# Redesigning a Minibinder Against L-Dopachrome Isomerase, Change by Change

The target is L-dopachrome isomerase, a bacterial protein.

Target sequence: MPYLKVQTNQKVKSTEDFIKKLSKESSEALSKPEDYIMVVLEAEKQMSFAGSSEPCVFMEVKSIGLKKSMTEGLSEFLCKFAEKELKVNQNRVYIEFSDAPGKMWGWNAGTF

Starting binder sequence: MTKYEQAFEDYQHDLAVAEKPYELSMRNGHNGKSPKEILAVYKQWVEMTLQEYLRELKRIANQ

Folding the sequences together gives this model.
Amino acid sequence: MPYLKVQTNQKVKSTEDFIKKLSKESSEALSKPEDYIMVVLEAEKQMSFAGSSEPCVFMEVKSIGLKKSMTEGLSEFLCKFAEKELKVNQNRVYIEFSDAPGKMWGWNAGTF
Amino acid sequence: MTKYEQAFEDYQHDLAVAEKPYELSMRNGHNGKSPKEILAVYKQWVEMTLQEYLRELKRIANQ
């Protein structure tokens, strides 16, 4: 049920490897089984941040029970991930965290 | 509500969240998984939920 979307103007050598790494590491960071994690990568996007087309990233993290107390640690994890895997300085990474009620999250012909 | 009380309520909520996909998987299937595999994922989720609760307790104690 965690959903992570990554939008970046960067090229990604192996999109498959990027997605696999993020899925596995996010399972640990979000304390959710990888079986319920969805990752979307949108690379080579037309983007600007602070009036510049230099490398940048926007991430969305949506999950059930995503607590405000977790977001600073998750921001650190994701910024380091973007720096390592996308060569984007952490000061050019935006992340939106969204908590959702289980009843608003559909899966397998039901809700949580 | 104290931070400790909130952490415990969050933990109880997270355990309840983990139970629903187990029930749905057993009822509707989960992409070819056996009942044993479905149970294993549920047990994994319960353990991860406990470990997150324990980390939250440590974080509160260090404030």

Every structure and every effect described here was worked out by computer from models of the interface; none was measured in an experiment.

## Step 1: Asp10Leu

Problem: The starting design is the first running best. On its helix 1, Asp10 lies against the target's Lys67. What happens when this acid becomes the greasy, uncharged Leu?

Solution: The change ranks about the same, so the running best keeps Asp10. Leu10 still rests on Lys67, and the binder's Glu52 gains contact with the target's Met70, while the backbone hydrogen bond from the binder's Leu24 to Asn108 disappears. Probably Leu's nonpolar bulk can cover the carbon chain of Lys67 about as well as Asp does.

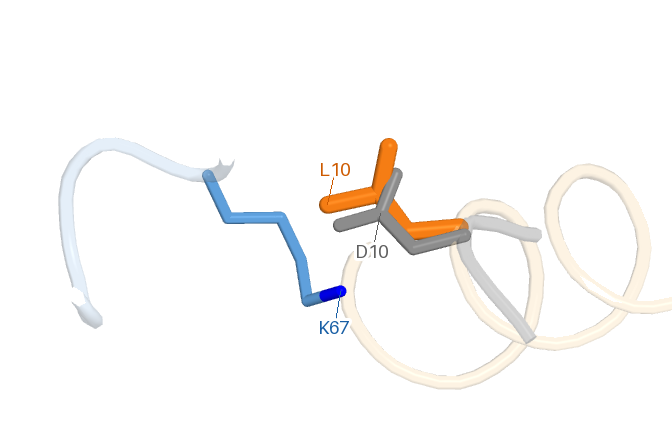
Close-up of Asp10Leu, with the old side chain in gray, the new one in orange and the target's Lys67 in blue. In every panel, a dashed line is a polar contact in that particular model; the discussion ignores those that don't recur across predictions.

## Step 2: Val41Gly, Glu52Ala and Glu56Gly

Problem: Three helix 2 residues shrink together. Val41 sits against the target's Pro33 and Asp35, Glu52 hydrogen-bonds to Ser31 and lies against it, and Glu56 has no steady contact. How much do these side chains matter?

Solution: The trio is predicted to bind about as well as before, and the running best stays unchanged. Gly41 touches nothing steadily, Ala52 only grazes Ser31, and Gly56 makes no steady contact. The likely reading is that these contacts contribute little, though opposing effects within the trio could also cancel.

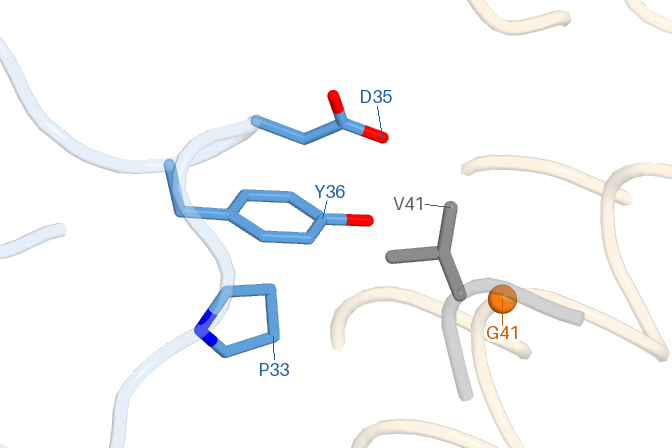
Close-up of Val41Gly, with the target's Pro33, Asp35 and Tyr36.

## Step 3: Asp14Gln, Pro21Val and Glu56Met

Problem: On helix 1, Asp14 forms a salt bridge with the target's Lys67, and Pro21 sits against Tyr36, Trp107 and Phe112. Glu56, on helix 2, has no steady contact. Can an amide and two nonpolar side chains take over?

Solution: Binding is predicted to hold level, so none of the three is carried forward. Gln14 swaps the salt bridge for hydrogen bonds to Lys32 and to the backbone of Ile64 and Gly65. Val21 keeps Tyr36 and Phe112 but loses Trp107, and Met56 brushes Ser69. Elsewhere, the binder's Lys20 gains a hydrogen bond to the backbone of Phe112, and Leu24 trades its backbone hydrogen bond to Asn108 for side-chain contact with that residue. Gln's polar group plausibly makes up for the lost charge pair.

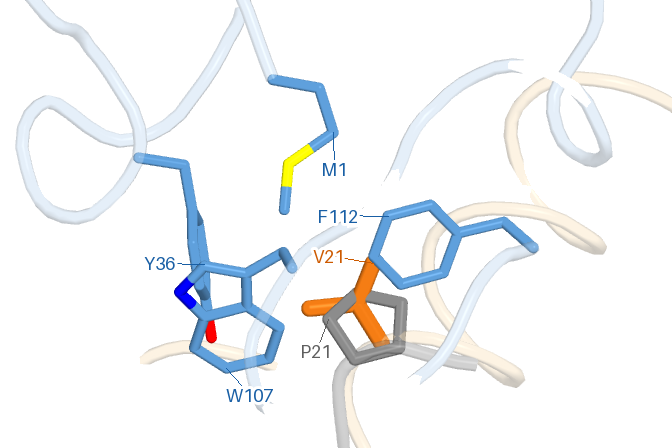
Close-up of Pro21Val, with the target's Met1, Tyr36, Trp107 and Phe112.

## Step 4: Glu52Met

Problem: Glu52 again, this time alone. It hydrogen-bonds to the target's Ser31 and rests on it. What does a long, uncharged Met do here?

Solution: It ranks about the same, and Glu52 stays in the running best. Met52 still covers Ser31 but no longer hydrogen-bonds to it. Contact from Met's nonpolar chain may offset the lost polar one.

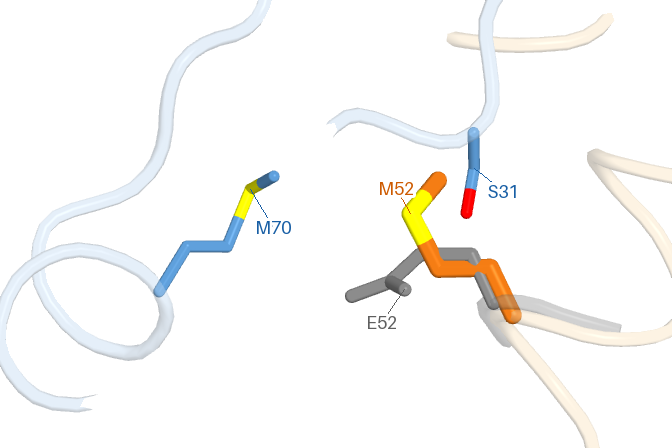
Close-up of Glu52Met, with the target's Ser31 and Met70.

## Step 5: Met48His

Problem: Met48, on helix 2, lies across the target's Ser31, Lys32 and Pro33. Would the ring of His serve in its place?

Solution: The change ranks far worse, and Met48 is kept. The model no longer places the binder reliably, so there are no new contacts to read. A likely reason is shape: a stiff ring cannot follow this surface as a long, flexible chain can.

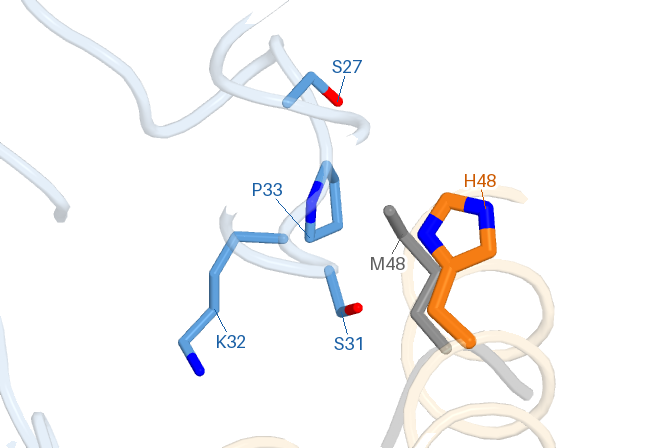
Close-up of Met48His, with the target's Ser27, Ser31, Lys32 and Pro33.

## Step 6: His30Ile

Problem: His30, in the loop between the binder's helices, sits against the target's Tyr36 and Trp107. Ile is nonpolar but not aromatic. Is that enough?

Solution: Ile30 is predicted to diminish binding, so His30 remains. The new side chain reaches Trp107 but not Tyr36, and the backbone hydrogen bond from Leu24 to Asn108 is lost too. Next to two aromatic target residues, a flat ring probably suits this position better than a branched chain.

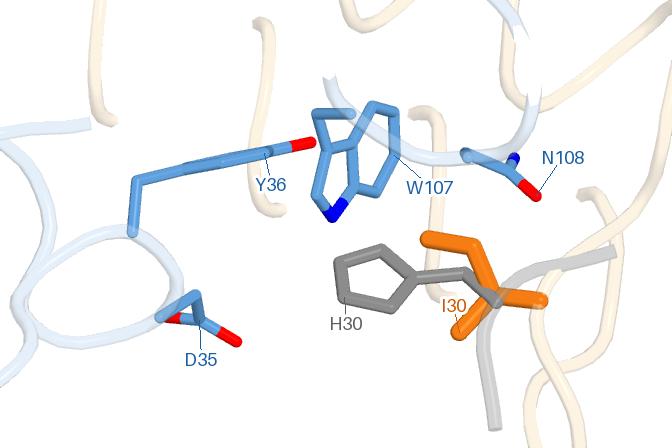
Close-up of His30Ile, with the target's Asp35, Tyr36, Trp107 and Asn108.

## Step 7: Arg55Met

Problem: Arg55, on helix 2, hydrogen-bonds to the target's Ser31. What if that side chain loses its charge and its ability to hydrogen-bond this way?

Solution: Little changes: the variant ranks level with the running best, which keeps Arg55. Met55 only skims Ser31, while Glu52 picks up contact with Met70. The single polar contact from Arg55 therefore seems to carry little weight.

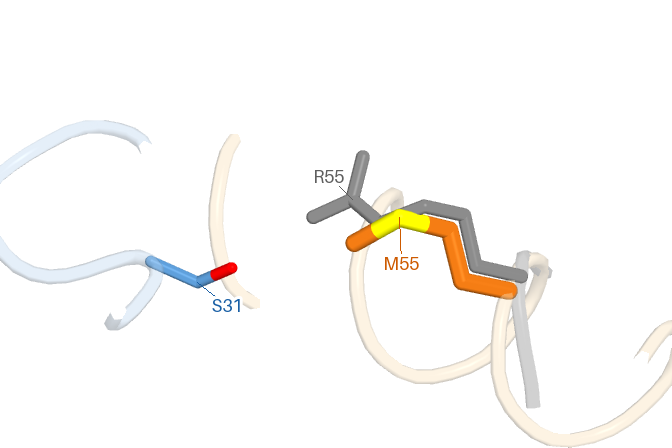
Close-up of Arg55Met, with the target's Ser31.

## Step 8: Asn28Ser, Lys33His and Glu56Gln

Problem: Asn28, at the end of helix 1, uses its side chain to hydrogen-bond to the backbone of the target's Asn108. Lys33, in the loop, forms a salt bridge with Asp35. Glu56 has no steady contact. How does the design fare with all three replaced?

Solution: The trio ranks worse and is dropped. Ser28 has no steady contact, His33 merely grazes Asp35, and Gln56 brushes Ser69 and Met70. Leu24 also loses its backbone hydrogen bond to Asn108 and its contact with Gly110. Ser is shorter than Asn, and His usually carries less positive charge than Lys, so either change may contribute; the step cannot separate them.

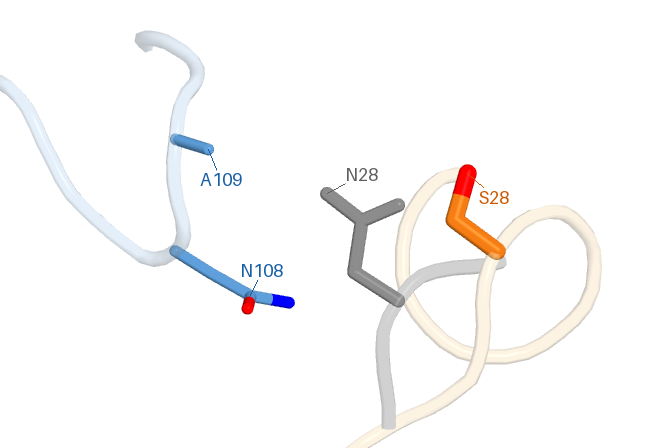
Close-up of Asn28Ser, with the target's Asn108 and Ala109.

## Step 9: Met48Gln

Problem: Back to Met48 and its contacts with the target's Ser31, Lys32 and Pro33. Gln is polar, yet similar to Met in length. Does polarity matter here?

Solution: Gln48 is predicted to bind about as well as Met48, and the running best does not change. It hydrogen-bonds to the backbone of Ser27 and Lys32 and still rests on Ser31 and Lys32, though contact with Pro33 is gone. Glu52 also gains Met70. Gln is long and flexible like Met, and its new hydrogen bonds may pay for the lost nonpolar contact.

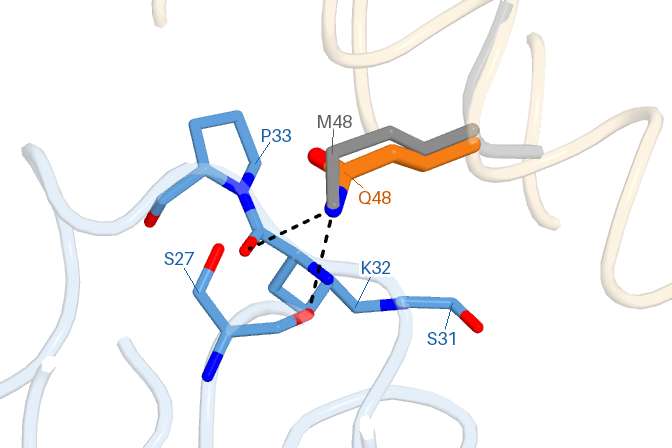
Close-up of Met48Gln, with the target's Ser27, Ser31, Lys32 and Pro33.

## Step 10: Pro21Lys

Problem: Pro21 faces the target's Tyr36, Trp107 and Phe112. What does a long, positively charged side chain do among these rings?

Solution: Lys21 is predicted to bind far worse, so Pro21 stays. The binder loses its dependable placement in the model, leaving no contacts to compare. Burying a charge against a largely nonpolar patch is costly, which is the probable cause.

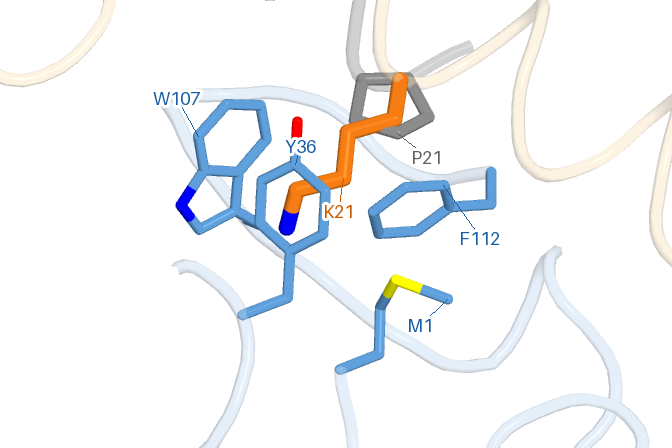
Close-up of Pro21Lys, with the target's Met1, Tyr36, Trp107 and Phe112.

## Step 11: Lys33Leu, Glu52Ala and Arg59Leu

Problem: Lys33 pairs with the target's Asp35, Glu52 hydrogen-bonds to Ser31 and rests on it, and Arg59, far along helix 2, just grazes Ser69. All three become nonpolar. What is the combined effect?

Solution: Together they rank worse, and all three are rejected. Leu33 and Leu59 make no steady contact, and Ala52 only skims Ser31. Leu cannot pair with the negative charge of Asp35, which may explain part of the loss, but the trio does not isolate it.

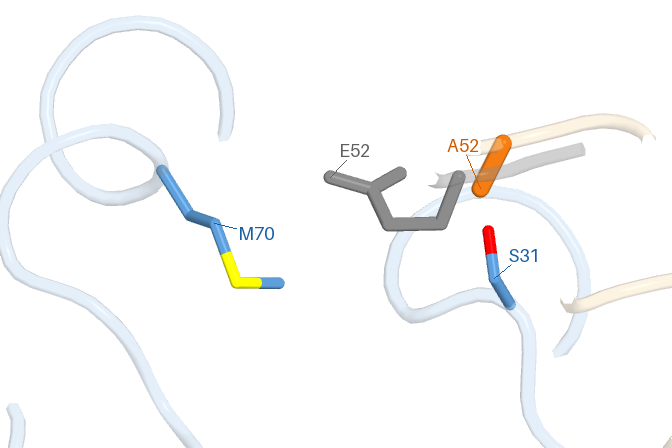
Close-up of Glu52Ala, with the target's Ser31 and Met70.

## Step 12: Lys20Arg

Problem: Lys20, on helix 1, lies against the target's Thr111 and Phe112. Does it matter which positively charged residue sits here?

Solution: Apparently not much, since the two rank about the same and Lys20 is retained. Arg20 hydrogen-bonds to the backbone of Thr111 and still covers Phe112. Both side chains are long and positively charged, which fits the even result.

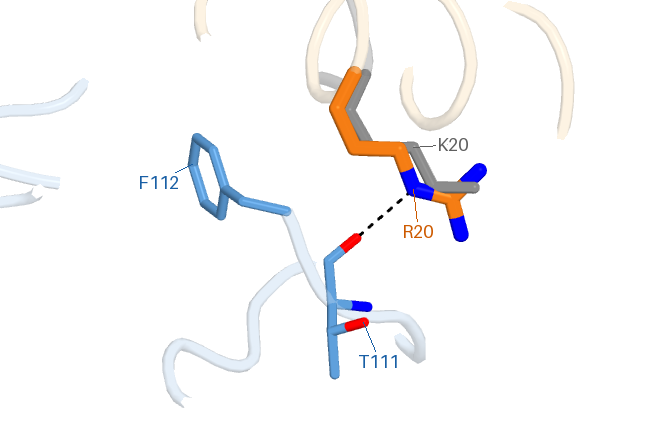
Close-up of Lys20Arg, with the target's Thr111 and Phe112.

## Step 13: Trp45His

Problem: Trp45, in the middle of helix 2, covers the target's Met1, Lys32, Pro33 and Tyr36. What follows when this large ring system gives way to the smaller, more polar His?

Solution: The change ranks better, and His45 enters the running best. It keeps Met1, Pro33 and Tyr36 but gives up Lys32, while Glu52 gains Met70. Perhaps a smaller ring fits this spot more comfortably, though the contacts alone do not prove it.

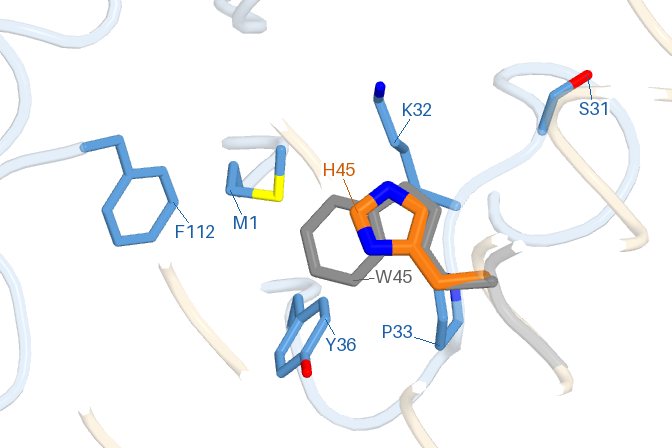
Close-up of Trp45His, with the target's Met1, Ser31, Lys32, Pro33, Tyr36 and Phe112.

## Step 14: Tyr22Asp

Problem: Tyr22, on helix 1, only grazes the target's Tyr36. Can a small acid replace it?

Solution: Asp22 is predicted to diminish binding severely, and Tyr22 stays. The model gives no trustworthy placement for this variant. So slight a contact does not explain so large a drop; losing a big aromatic side chain and adding a charge may instead disturb the binder itself.

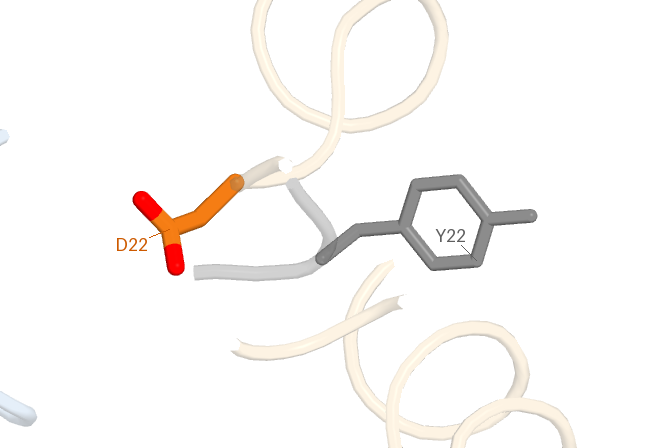
Close-up of Tyr22Asp, with the variant laid onto the earlier design's pose and no target residue close enough to be drawn.

## Step 15: Asp10Gln, Asp14Trp and Pro21Trp

Problem: Asp10 rests on the target's Lys67, Asp14 forms a salt bridge with it, and Pro21 sits against Tyr36, Trp107 and Phe112. Do an amide and two large rings give helix 1 a better grip?

Solution: The trio ranks far worse, and the running best is unchanged. Yet contacts are plentiful: Gln10 keeps Lys67, Trp14 covers Lys32, Ile64 and Gly65, and Trp21 adds Met1 to the three residues Pro21 touched. The binder's Val17 gains Met1. His45 gains Lys32 and a hydrogen bond to Tyr36 but loses Met1, while His30 and Val41 both lose Tyr36. The contact list does not account for the drop; the bulk of two Trp residues may force a poorer fit.

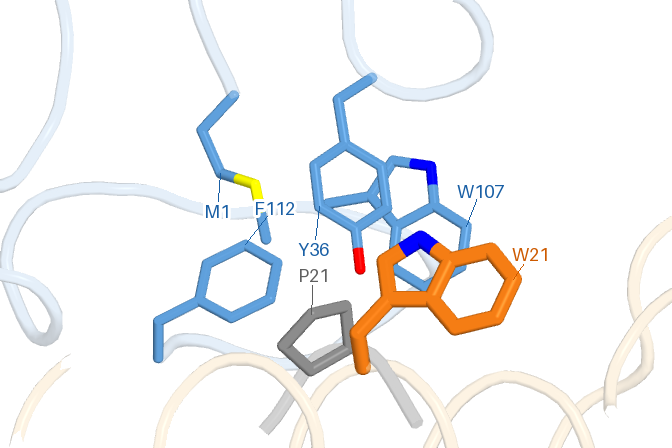
Close-up of Pro21Trp, with the target's Met1, Tyr36, Trp107 and Phe112.

## Step 16: Lys33Arg, Arg55Lys and Glu56Val

Problem: Lys33 pairs with the target's Asp35, and Arg55 hydrogen-bonds to Ser31. In the running best, Glu56 now hydrogen-bonds to Ser69. Two changes preserve charge and one removes it. Where does that leave the design?

Solution: It is predicted to bind worse, so none of the three is adopted. Arg33 keeps the salt bridge, but Lys55 and Val56 have no steady contact. His30 also loses Tyr36, and Glu52 loses Met70. Val cannot replace Glu's side-chain hydrogen bond, a possible factor, but no single change can be blamed.

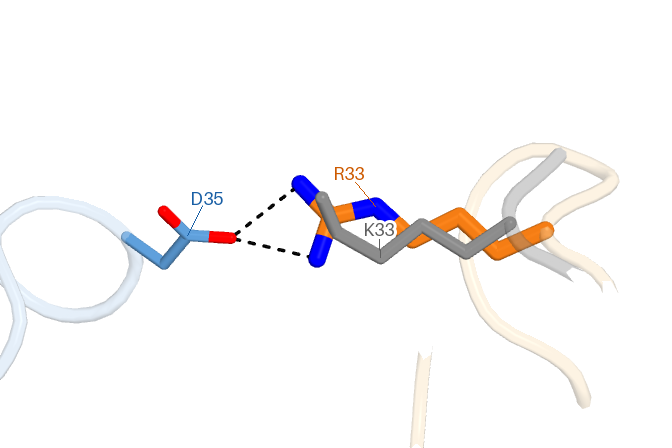
Close-up of Lys33Arg, with the target's Asp35.

## Step 17: Pro21Ala, His30Phe and Lys36Glu

Problem: Pro21 touches the target's Tyr36, Trp107 and Phe112, and His30 touches Tyr36 and Trp107. Lys36, at the start of helix 2, has no steady contact. What do a smaller residue, a nonpolar ring and a reversed charge do together?

Solution: The trio is predicted to boost binding, and all three changes join His45 in the running best. Ala21 keeps Tyr36 and Phe112 without Trp107. Phe30 covers Asp35, Tyr36 and Trp107, and Glu36 still touches nothing steadily. Val17 gains Met1 and Phe112, and Lys20 gains Thr111. Phe's nonpolar ring suits aromatic neighbors, a likely contributor, but the gain belongs to the group.

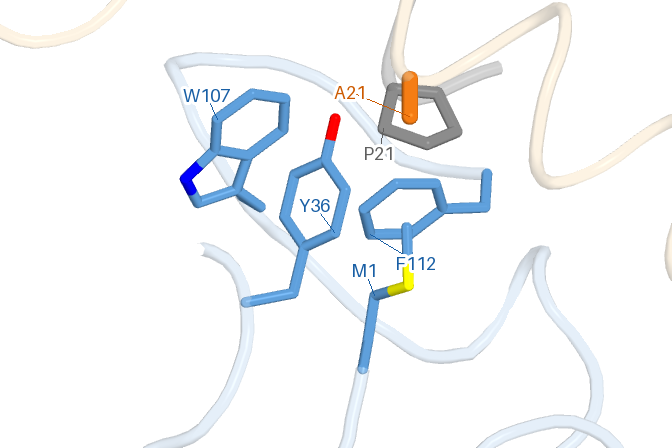
Close-up of Pro21Ala, with the target's Met1, Tyr36, Trp107 and Phe112.

## Step 18: Lys3Glu

Problem: Lys3, near the start of helix 1, has no steady contact with the target. Does reversing its charge matter?

Solution: The variant ranks about the same, and Lys3 stays. Glu3 makes no steady contact either, which fits the flat result.

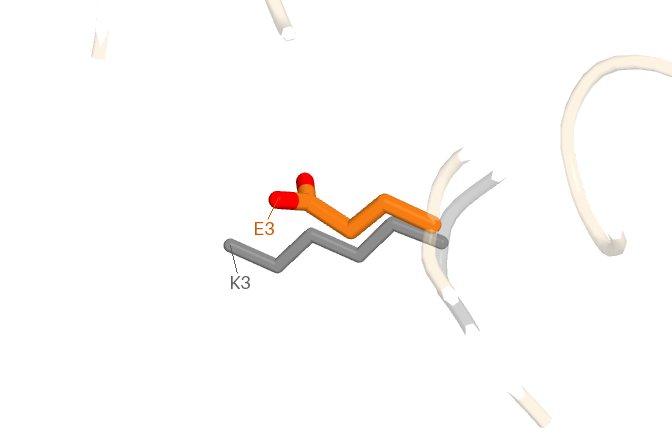
Close-up of Lys3Glu, with no target residue close enough to be drawn.

## Step 19: Ser25Thr, Lys33Arg and Glu56Pro

Problem: Ser25, on helix 1, grazes the target's Tyr36, Trp107 and Asn108. Lys33 pairs with Asp35, and Glu56 hydrogen-bonds to Ser69. What comes of replacing all three?

Solution: They rank far worse, and the running best stands. Thr25 grazes the same residues, and Arg33 keeps its salt bridge and also rests on Asp35. Pro56 has no steady contact, Phe30 loses Asp35 and Tyr36, and Glu52 loses Met70. Pro commonly disrupts a helix, so Pro56 is a reasonable suspect, though not an isolated one.

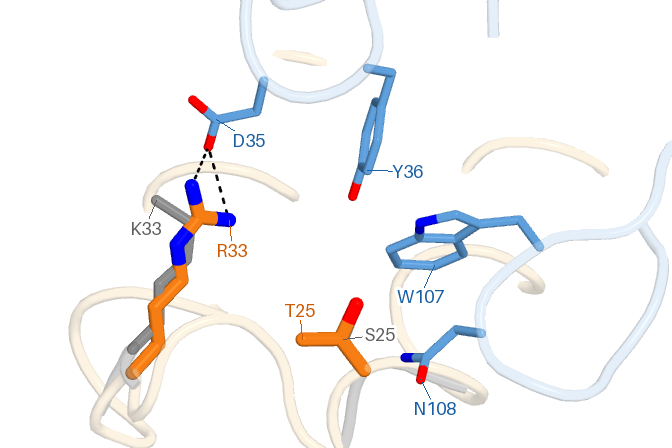
Close-up of Ser25Thr and Lys33Arg, with the target's Asp35, Tyr36, Trp107 and Asn108.

## The Final Design

The overall best is the running best from step 17, carrying Pro21Ala, His30Phe, Lys36Glu and Trp45His. It ranks far better than the starting design, and its interface is modelled with confidence.

Final binder sequence: MTKYEQAFEDYQHDLAVAEKAYELSMRNGFNGKSPEEILAVYKQHVEMTLQEYLRELKRIANQ

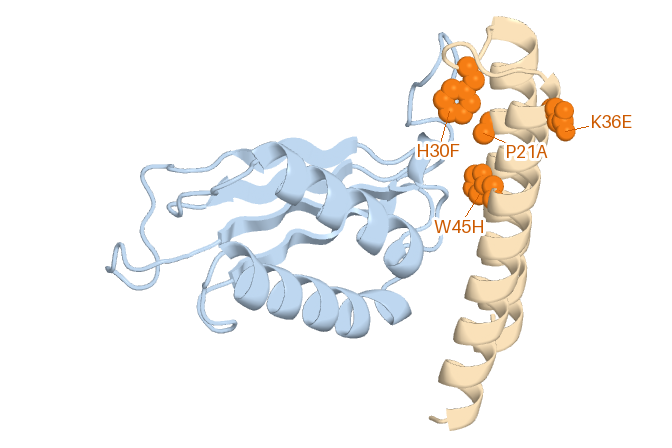
The whole final complex, with the target in pale blue, the binder in pale orange and the side chains that differ from the start as orange spheres.

## What This Target Wants From a Binder

The predictions favor a compact, mostly nonpolar center against the target's Met1, Tyr36, Trp107 and Phe112. Binder position 21 wants something small and uncharged: Ala belongs to a group that ranks better and Val to one that holds level, while Lys alone is far worse and Trp is in a group that is far worse. Position 30 favors an aromatic ring. Ile alone ranks worse than His, and Phe arrives with a gain it shares with two other changes. At position 45, His is preferred to Trp, and that comparison is clean. Val17 and Leu24 also cover this center, but neither is tested.

On helix 2, position 48 wants a long, flexible side chain; Met and Gln rank alike, and His is far worse. Tyr22 is best left alone, at least not exchanged for Asp, despite its slight contact.

Around the center, polar contacts vary in weight. Lys33 faces the target's Asp35, and every group that replaces it ranks worse, even with Arg keeping the salt bridge, but it is never changed alone. Asn28, which reaches the backbone of the target's Asn108, also deserves caution, on the evidence of one mixed group. Position 20 accepts either Lys or Arg. Positions 10, 52 and 55 tolerate a nonpolar replacement, and position 3 tolerates a reversed charge. Glu56 can change freely in early groups, but both groups that replace it after it bonds to Ser69 rank worse; both also alter Lys33, so the cause stays open.

What to avoid, then, is a charge or excess bulk at position 21, a stiff ring at position 48, and the assumption that more contacts mean a better design. Step 15 gains several and still ranks far worse.